# Tuning a minibinder against NADH-quinone oxidoreductase subunit 15

The target is NADH-quinone oxidoreductase subunit 15 from Thermaceae, a component of respiratory complex I.

Target sequence: MSASSERELYEAWVELLSWMREYAQAKGVRFEKEADFPDFIYRMERPYDLPTTIMTASLSDGLGEPFLLADVSPRHAKLKRIGLRLPRAHIHLHAHYEPGKGLVTGKIPLTKERFFALADRAREALAFA

Starting minibinder, 73 residues: SRDLRLFFKEVVKFQEARGRFTPDDPLYPEARELEKELEDVVSAWAVELMSNKTAYKKVKALYRRLKELDRRR

Folding the sequences together gives this model.
Amino acid sequence: MSASSERELYEAWVELLSWMREYAQAKGVRFEKEADFPDFIYRMERPYDLPTTIMTASLSDGLGEPFLLADVSPRHAKLKRIGLRLPRAHIHLHAHYEPGKGLVTGKIPLTKERFFALADRAREALAFA
Amino acid sequence: SRDLRLFFKEVVKFQEARGRFTPDDPLYPEARELEKELEDVVSAWAVELMSNKTAYKKVKALYRRLKELDRRR
């Protein structure tokens, strides 16, 4: 993966984390991140070195498993996308970076407002209710 | 809500039927295209651009199309 592509993926990840942090502050839920972003960038600068560390972040309201998980794994980095898991709905989505559009999920540009809507859906989903 | 439960159940039904198409199936490219349409519906639902009821109806239609494809196998 080229240095430009790795930078774009990292910048998209940082922006997504800022939205998660803002959501957590606004809604009174817990934001956590578990991976070192500088290490991910350094590893991805060498095309044959796949990251062994997954960058992860989550939102939790303390009711068991986090209700929203965002991650970049080796598979996601190879596909230049971020995984978005909604455990309560048993749904896995992806967001990818498109030059000129930013993050996109499906065919829909993922703005901060739409991300907040997604987080609300993830928090309120009851797959087996 | 009832519409949400129907939506989730329909997505599962689609995914199960879609899984019966392996990459070596001559109809796999068509099944793959229906899968991409499903992803668009689920994404629109997730960001609240599509109601539970509308999302359910769209997935139901996609499932019917996938079943028609399966009959051609």

The site spans strands, helices and loops. Here the target offers hydrophobic side chains, including Ala89, Ile91, Leu93, Ile108 and Leu118, alongside polar Thr105 and charged Arg114 and Arg121.

Every structure and outcome below is computed, with no affinity measurement behind it. Each mutant makes substitutions in the binder's running best and is compared with that design.

## 1. F8I+W45Y

Does F8I+W45Y send binding up or down, or leave it flat?

Prediction: Down. In the starting binder, Phe8 rests on target Ala89 and Ile91, and Trp45 on target Ile91 and Arg121. Both substitutions shrink a side chain, possibly loosening this patch. The mutant has no reliable pose, and the two effects cannot be separated.

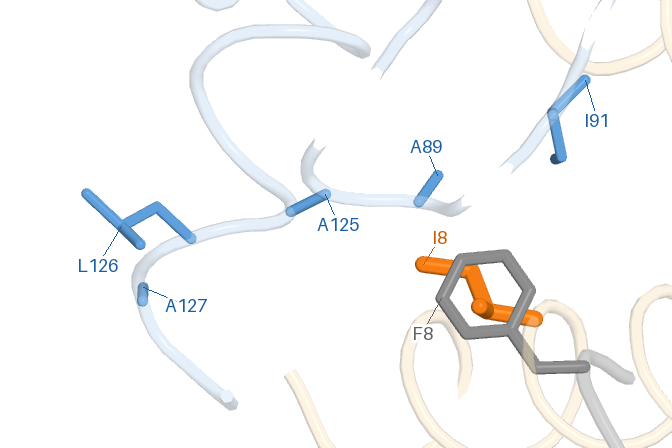
F8I near target Ala89, Ile91 and Ala125, with the old side chain gray, the new one orange and target residues blue. Here and below, any dashes link polar atoms that lie close in one sampled model; the description keeps to bonds found in a majority of the models.

## 2. L4Y+W45Q

Does L4Y+W45Q gain or lose affinity?

Prediction: It loses affinity. Binder Leu4 has no lasting target contact, so suspicion falls on position 45, where polar glutamine replaces a broad aromatic ring. With paired changes and an uncertain complex, that remains an inference.

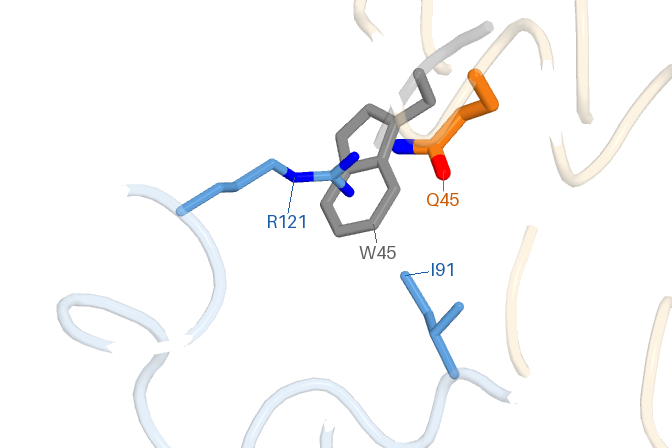
W45Q beside target Ile91 and Arg121.

## 3. W45Y

What is W45Y alone likely to do to binding?

Prediction: Likely diminish it. Besides packing, binder Trp45 forms a backbone-involving hydrogen bond with target Arg121. The tyrosine mutant does not dock convincingly, suggesting that the indole's particular size and shape matter.

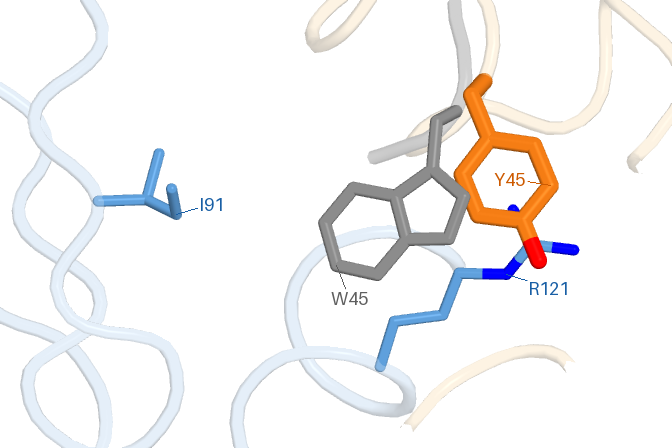
W45Y beside target Ile91 and Arg121.

## 4. V42M+A44I

Would V42M+A44I be a stronger or weaker binder?

Prediction: Weaker, it seems. Binder Val42 sits against target Ile91 and Leu93, while binder Ala44 grazes target Ile108. Either larger side chain could crowd the binder's second helix, but there is no trustworthy pose to check.

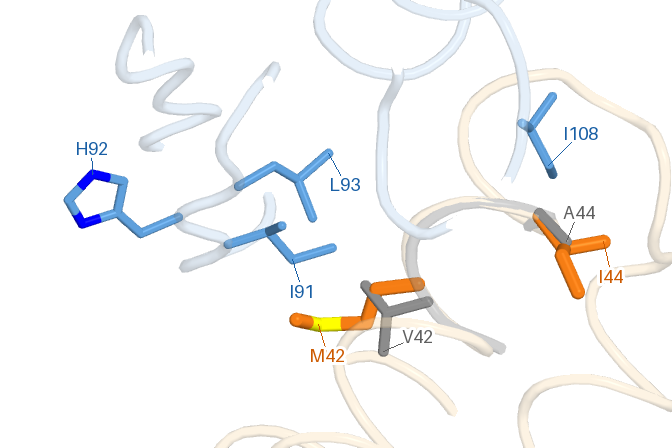
V42M+A44I near target Ile91, Leu93 and Ile108.

## 5. D40Y+V42M

Does D40Y+V42M help or harm binding?

Prediction: It helps. Binder Asp40 has a salt bridge with target Lys107; tyrosine gives that up to lie against target Ile108. Methionine at binder position 42 keeps valine's contact with target Ile91.

Burying more hydrophobic surface may outweigh the lost ion pair, though neither substitution is isolated. Methionine can evidently fit, which casts suspicion on A44I in the previous mutant. This design becomes the running best.

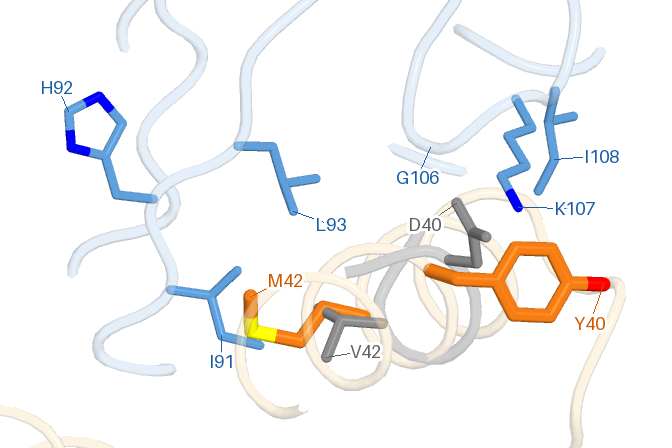
D40Y+V42M near target Ile91, Leu93, Lys107 and Ile108.

## 6. F8L

Is binding up, down or flat with F8L?

Prediction: Up. In the running best, binder Phe8 touches target Ala89 and Ala125; leucine keeps only Ala89. Elsewhere, binder Glu48 no longer sits close to the like-charged target Asp120. An easier fit or reduced repulsion could explain the gain. F8L is carried forward.

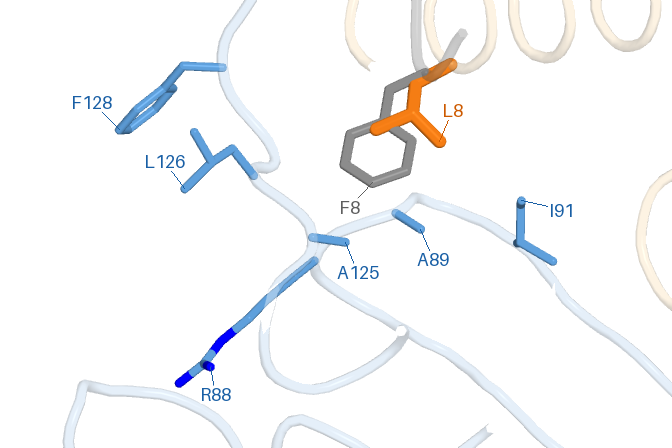
F8L near target Ala89, Ile91 and Ala125.

## 7. F7P

Does F7P gain or lose affinity against the running best?

Prediction: It loses a great deal. Binder Phe7 leans on target Ile91, whereas proline makes no stable contact and, lacking an amide hydrogen, probably distorts the first helix. Binder Met42 also leaves target Leu93, which it reaches in the running best. New contacts, including a salt bridge from binder Glu48 to target Arg121, apparently cannot compensate.

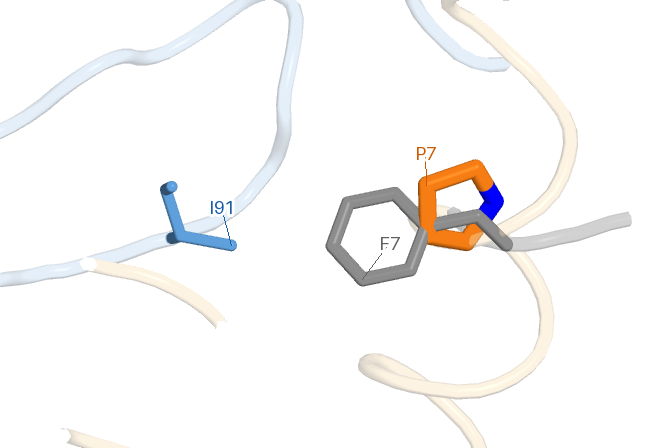
F7P beside target Ile91.

## 8. V11A

What is V11A likely to do to binding?

Prediction: Likely diminish it. Neither side chain at binder position 11 consistently touches the target, so the effect looks indirect, perhaps through helix packing. Binder Arg5 gains a hydrogen bond to the backbone of target Phe128, but binder Met42 slips off target Leu93.

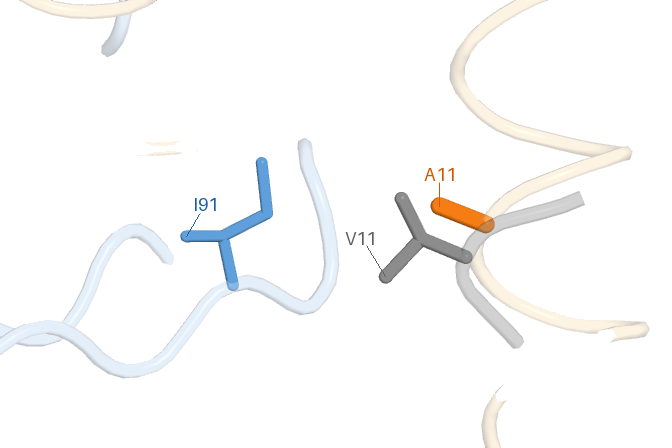
V11A with target Ile91.

## 9. R32G+V47W

Would R32G+V47W make a stronger or weaker candidate?

Prediction: Much weaker, it seems. Binder Val47 nestles among target Ile108, Arg114 and Leu118, where tryptophan may be too large. Replacing binder Arg32 removes a positive charge near target Arg81, but glycine can destabilize a helix. No dependable pose emerges, and either change could be responsible.

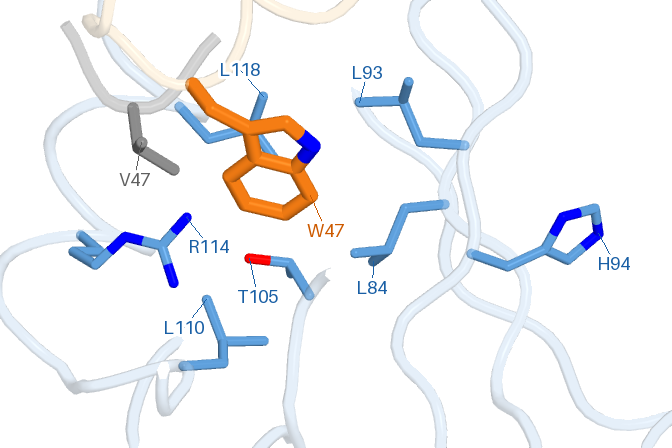
V47W near target Thr105, Leu110, Arg114 and Leu118.

## 10. Y40L+A46W

Does Y40L+A46W help or harm binding?

Prediction: It harms it badly. Binder Ala46 lies against target Leu118, with a hydrogen bond between their backbones, so there is probably little room for tryptophan. The mutant, which cannot be placed reliably, also gives up the tyrosine ring on target Ile108.

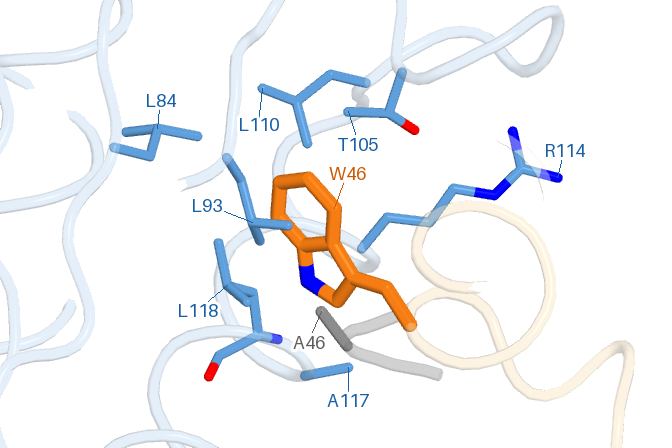
A46W near target Leu93, Ala117 and Leu118.

## 11. W45E

Up, down or flat: how does W45E affect binding?

Prediction: Sharply down. Glutamate might seem a partner for target Arg121, yet no convincing complex forms. Binder Trp45 likely serves as a broad packing surface for that arginine and target Ile91, a job a small charged group does poorly.

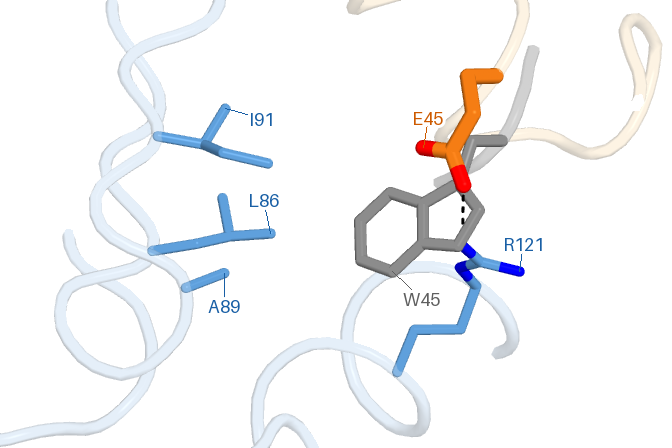
W45E near target Ala89, Ile91 and Arg121.

## 12. M42L+W45Q

Does M42L+W45Q gain or lose affinity?

Prediction: It loses heavily. Binder Met42 and Trp45 both cover target Ile91, and replacing them leaves the pose unresolved. Leucine stays hydrophobic, so glutamine is the likelier cause, in keeping with the other position 45 mutants.

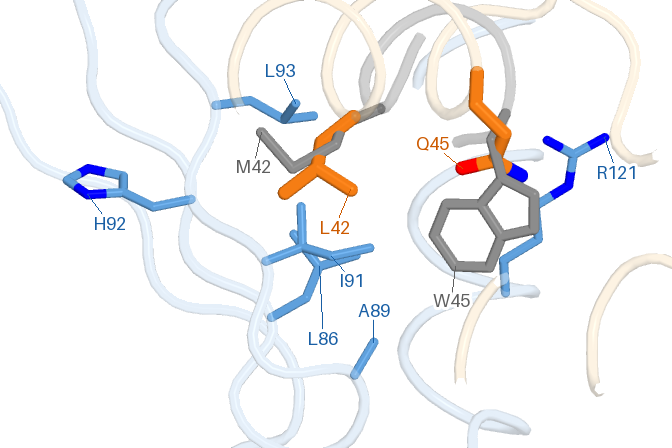
M42L+W45Q near target Ile91, Leu93 and Arg121.

## 13. M42F+V47K

What is M42F+V47K likely to do to binding?

Prediction: Likely diminish it greatly. Lysine brings positive charge to where binder Val47 meets target Ile108, Leu118 and the already positive Arg114. Phenylalanine replaces a flexible chain on target Ile91 and Leu93. Both could hurt, though the mutant's placement is too uncertain to tell.

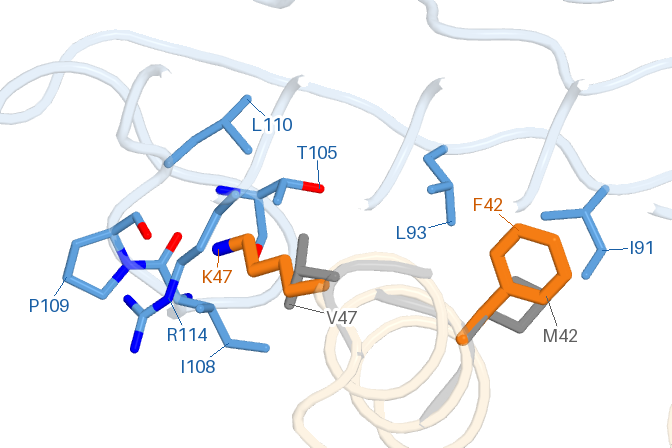
M42F+V47K laid onto the earlier design's pose, near target Ile91, Leu93, Ile108 and Arg114.

## 14. E39Q+E48G

Would E39Q+E48G bind more strongly or more weakly?

Prediction: More strongly, it seems. Binder Glu39 skims target Gly106, while glutamine brushes target His92 and Leu93. In the binder's loop, glycine retains little of Glu48's packing against target Ala117 and Arg121, and binder Val47 loses target Leu118.

These contacts do not explain the gain; reduced negative charge or a freer loop might. Both substitutions join the running best.

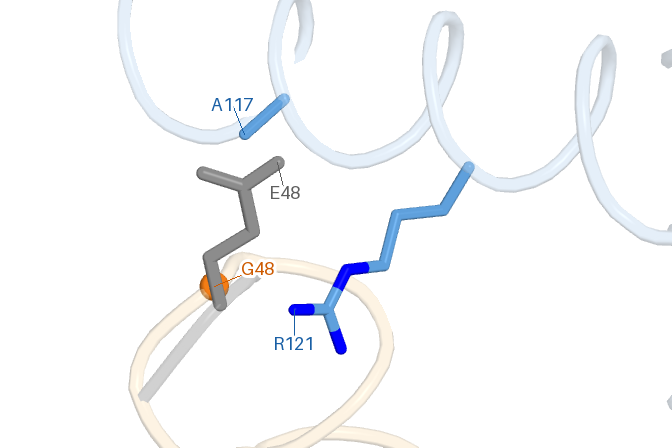
E48G beside target Ala117 and Arg121.

## 15. R18M+M42F

Does R18M+M42F help or harm binding?

Prediction: It harms it severely. Binder position 18 has no regular target contact before or after. Binder Phe42 holds target Ile91 but misses Leu93, and binder Phe7 loses target Ile91. The rigid ring may disrupt this shared patch, although R18M could contribute.

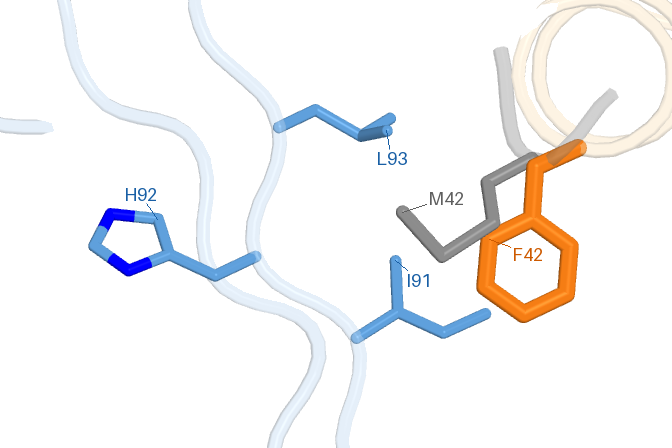
M42F beside target Ile91, His92 and Leu93.

## 16. V12R+R32D

Does V12R+R32D move binding up or down, or leave it flat?

Prediction: About flat. Binder position 12 only grazes target His90 with either side chain, and binder position 32 now makes no persistent contact. Such peripheral positions seem to tolerate changes in charge. The running best stays.

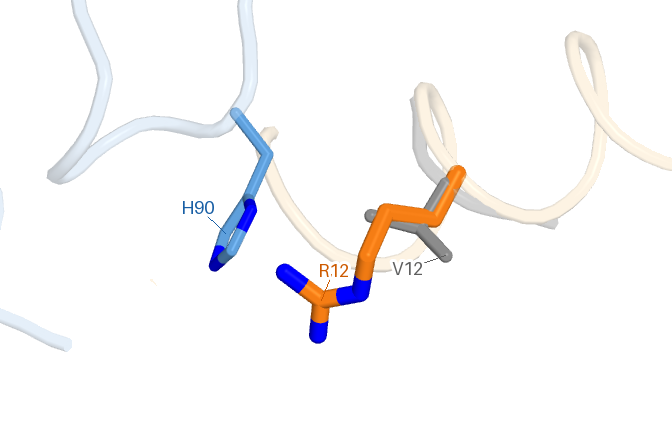
V12R beside target His90.

## What this target wants

The overall best carries F8L+E39Q+D40Y+V42M+E48G and is predicted to bind far better than the start, with a confidently modelled interface.

Final sequence: SRDLRLFLKEVVKFQEARGRFTPDDPLYPEARELEKELQYVMSAWAVGLMSNKTAYKKVKALYRRLKELDRRR

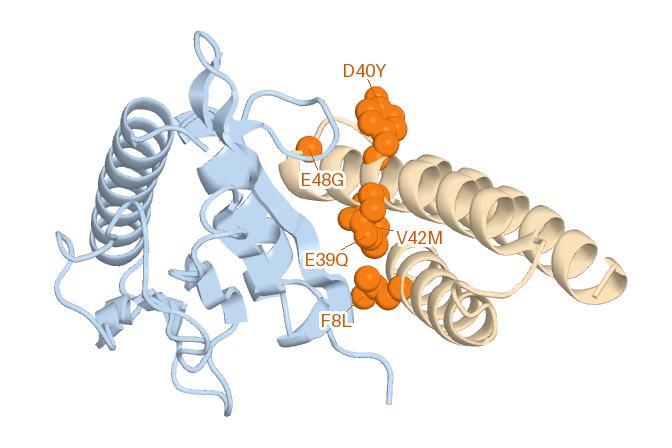
The final complex, with the target pale blue, the binder pale orange and side chains that differ from the start as orange spheres.

The predictions favor hydrophobic cover for target Ile91, supplied by binder Phe7, Met42 and Trp45. Tryptophan at 45 has the strongest support, since every mutant replacing it fares worse. Flexible methionine appears to suit position 42, where it also reaches target Leu93, and leucine outperforms phenylalanine at binder position 8, beside target Ala89.

Binder Tyr40, Val47 and Leu49 cover target Ile108. Hydrogen bonds complete the modelled interface: binder Ser43 with target Thr105, and backbone-mediated links from binder Ala46 to target Leu118 and from binder Trp45 and Met50 to target Arg121.

On the less certain evidence of paired substitutions, the predictions also favor neutral residues at binder positions 39 and 48 and compact nonpolar ones at 44, 46 and 47. They argue against phenylalanine at 42 and lysine at 47. Single substitutions more directly disfavor proline at 7, alanine at 11, and tyrosine or glutamate at 45.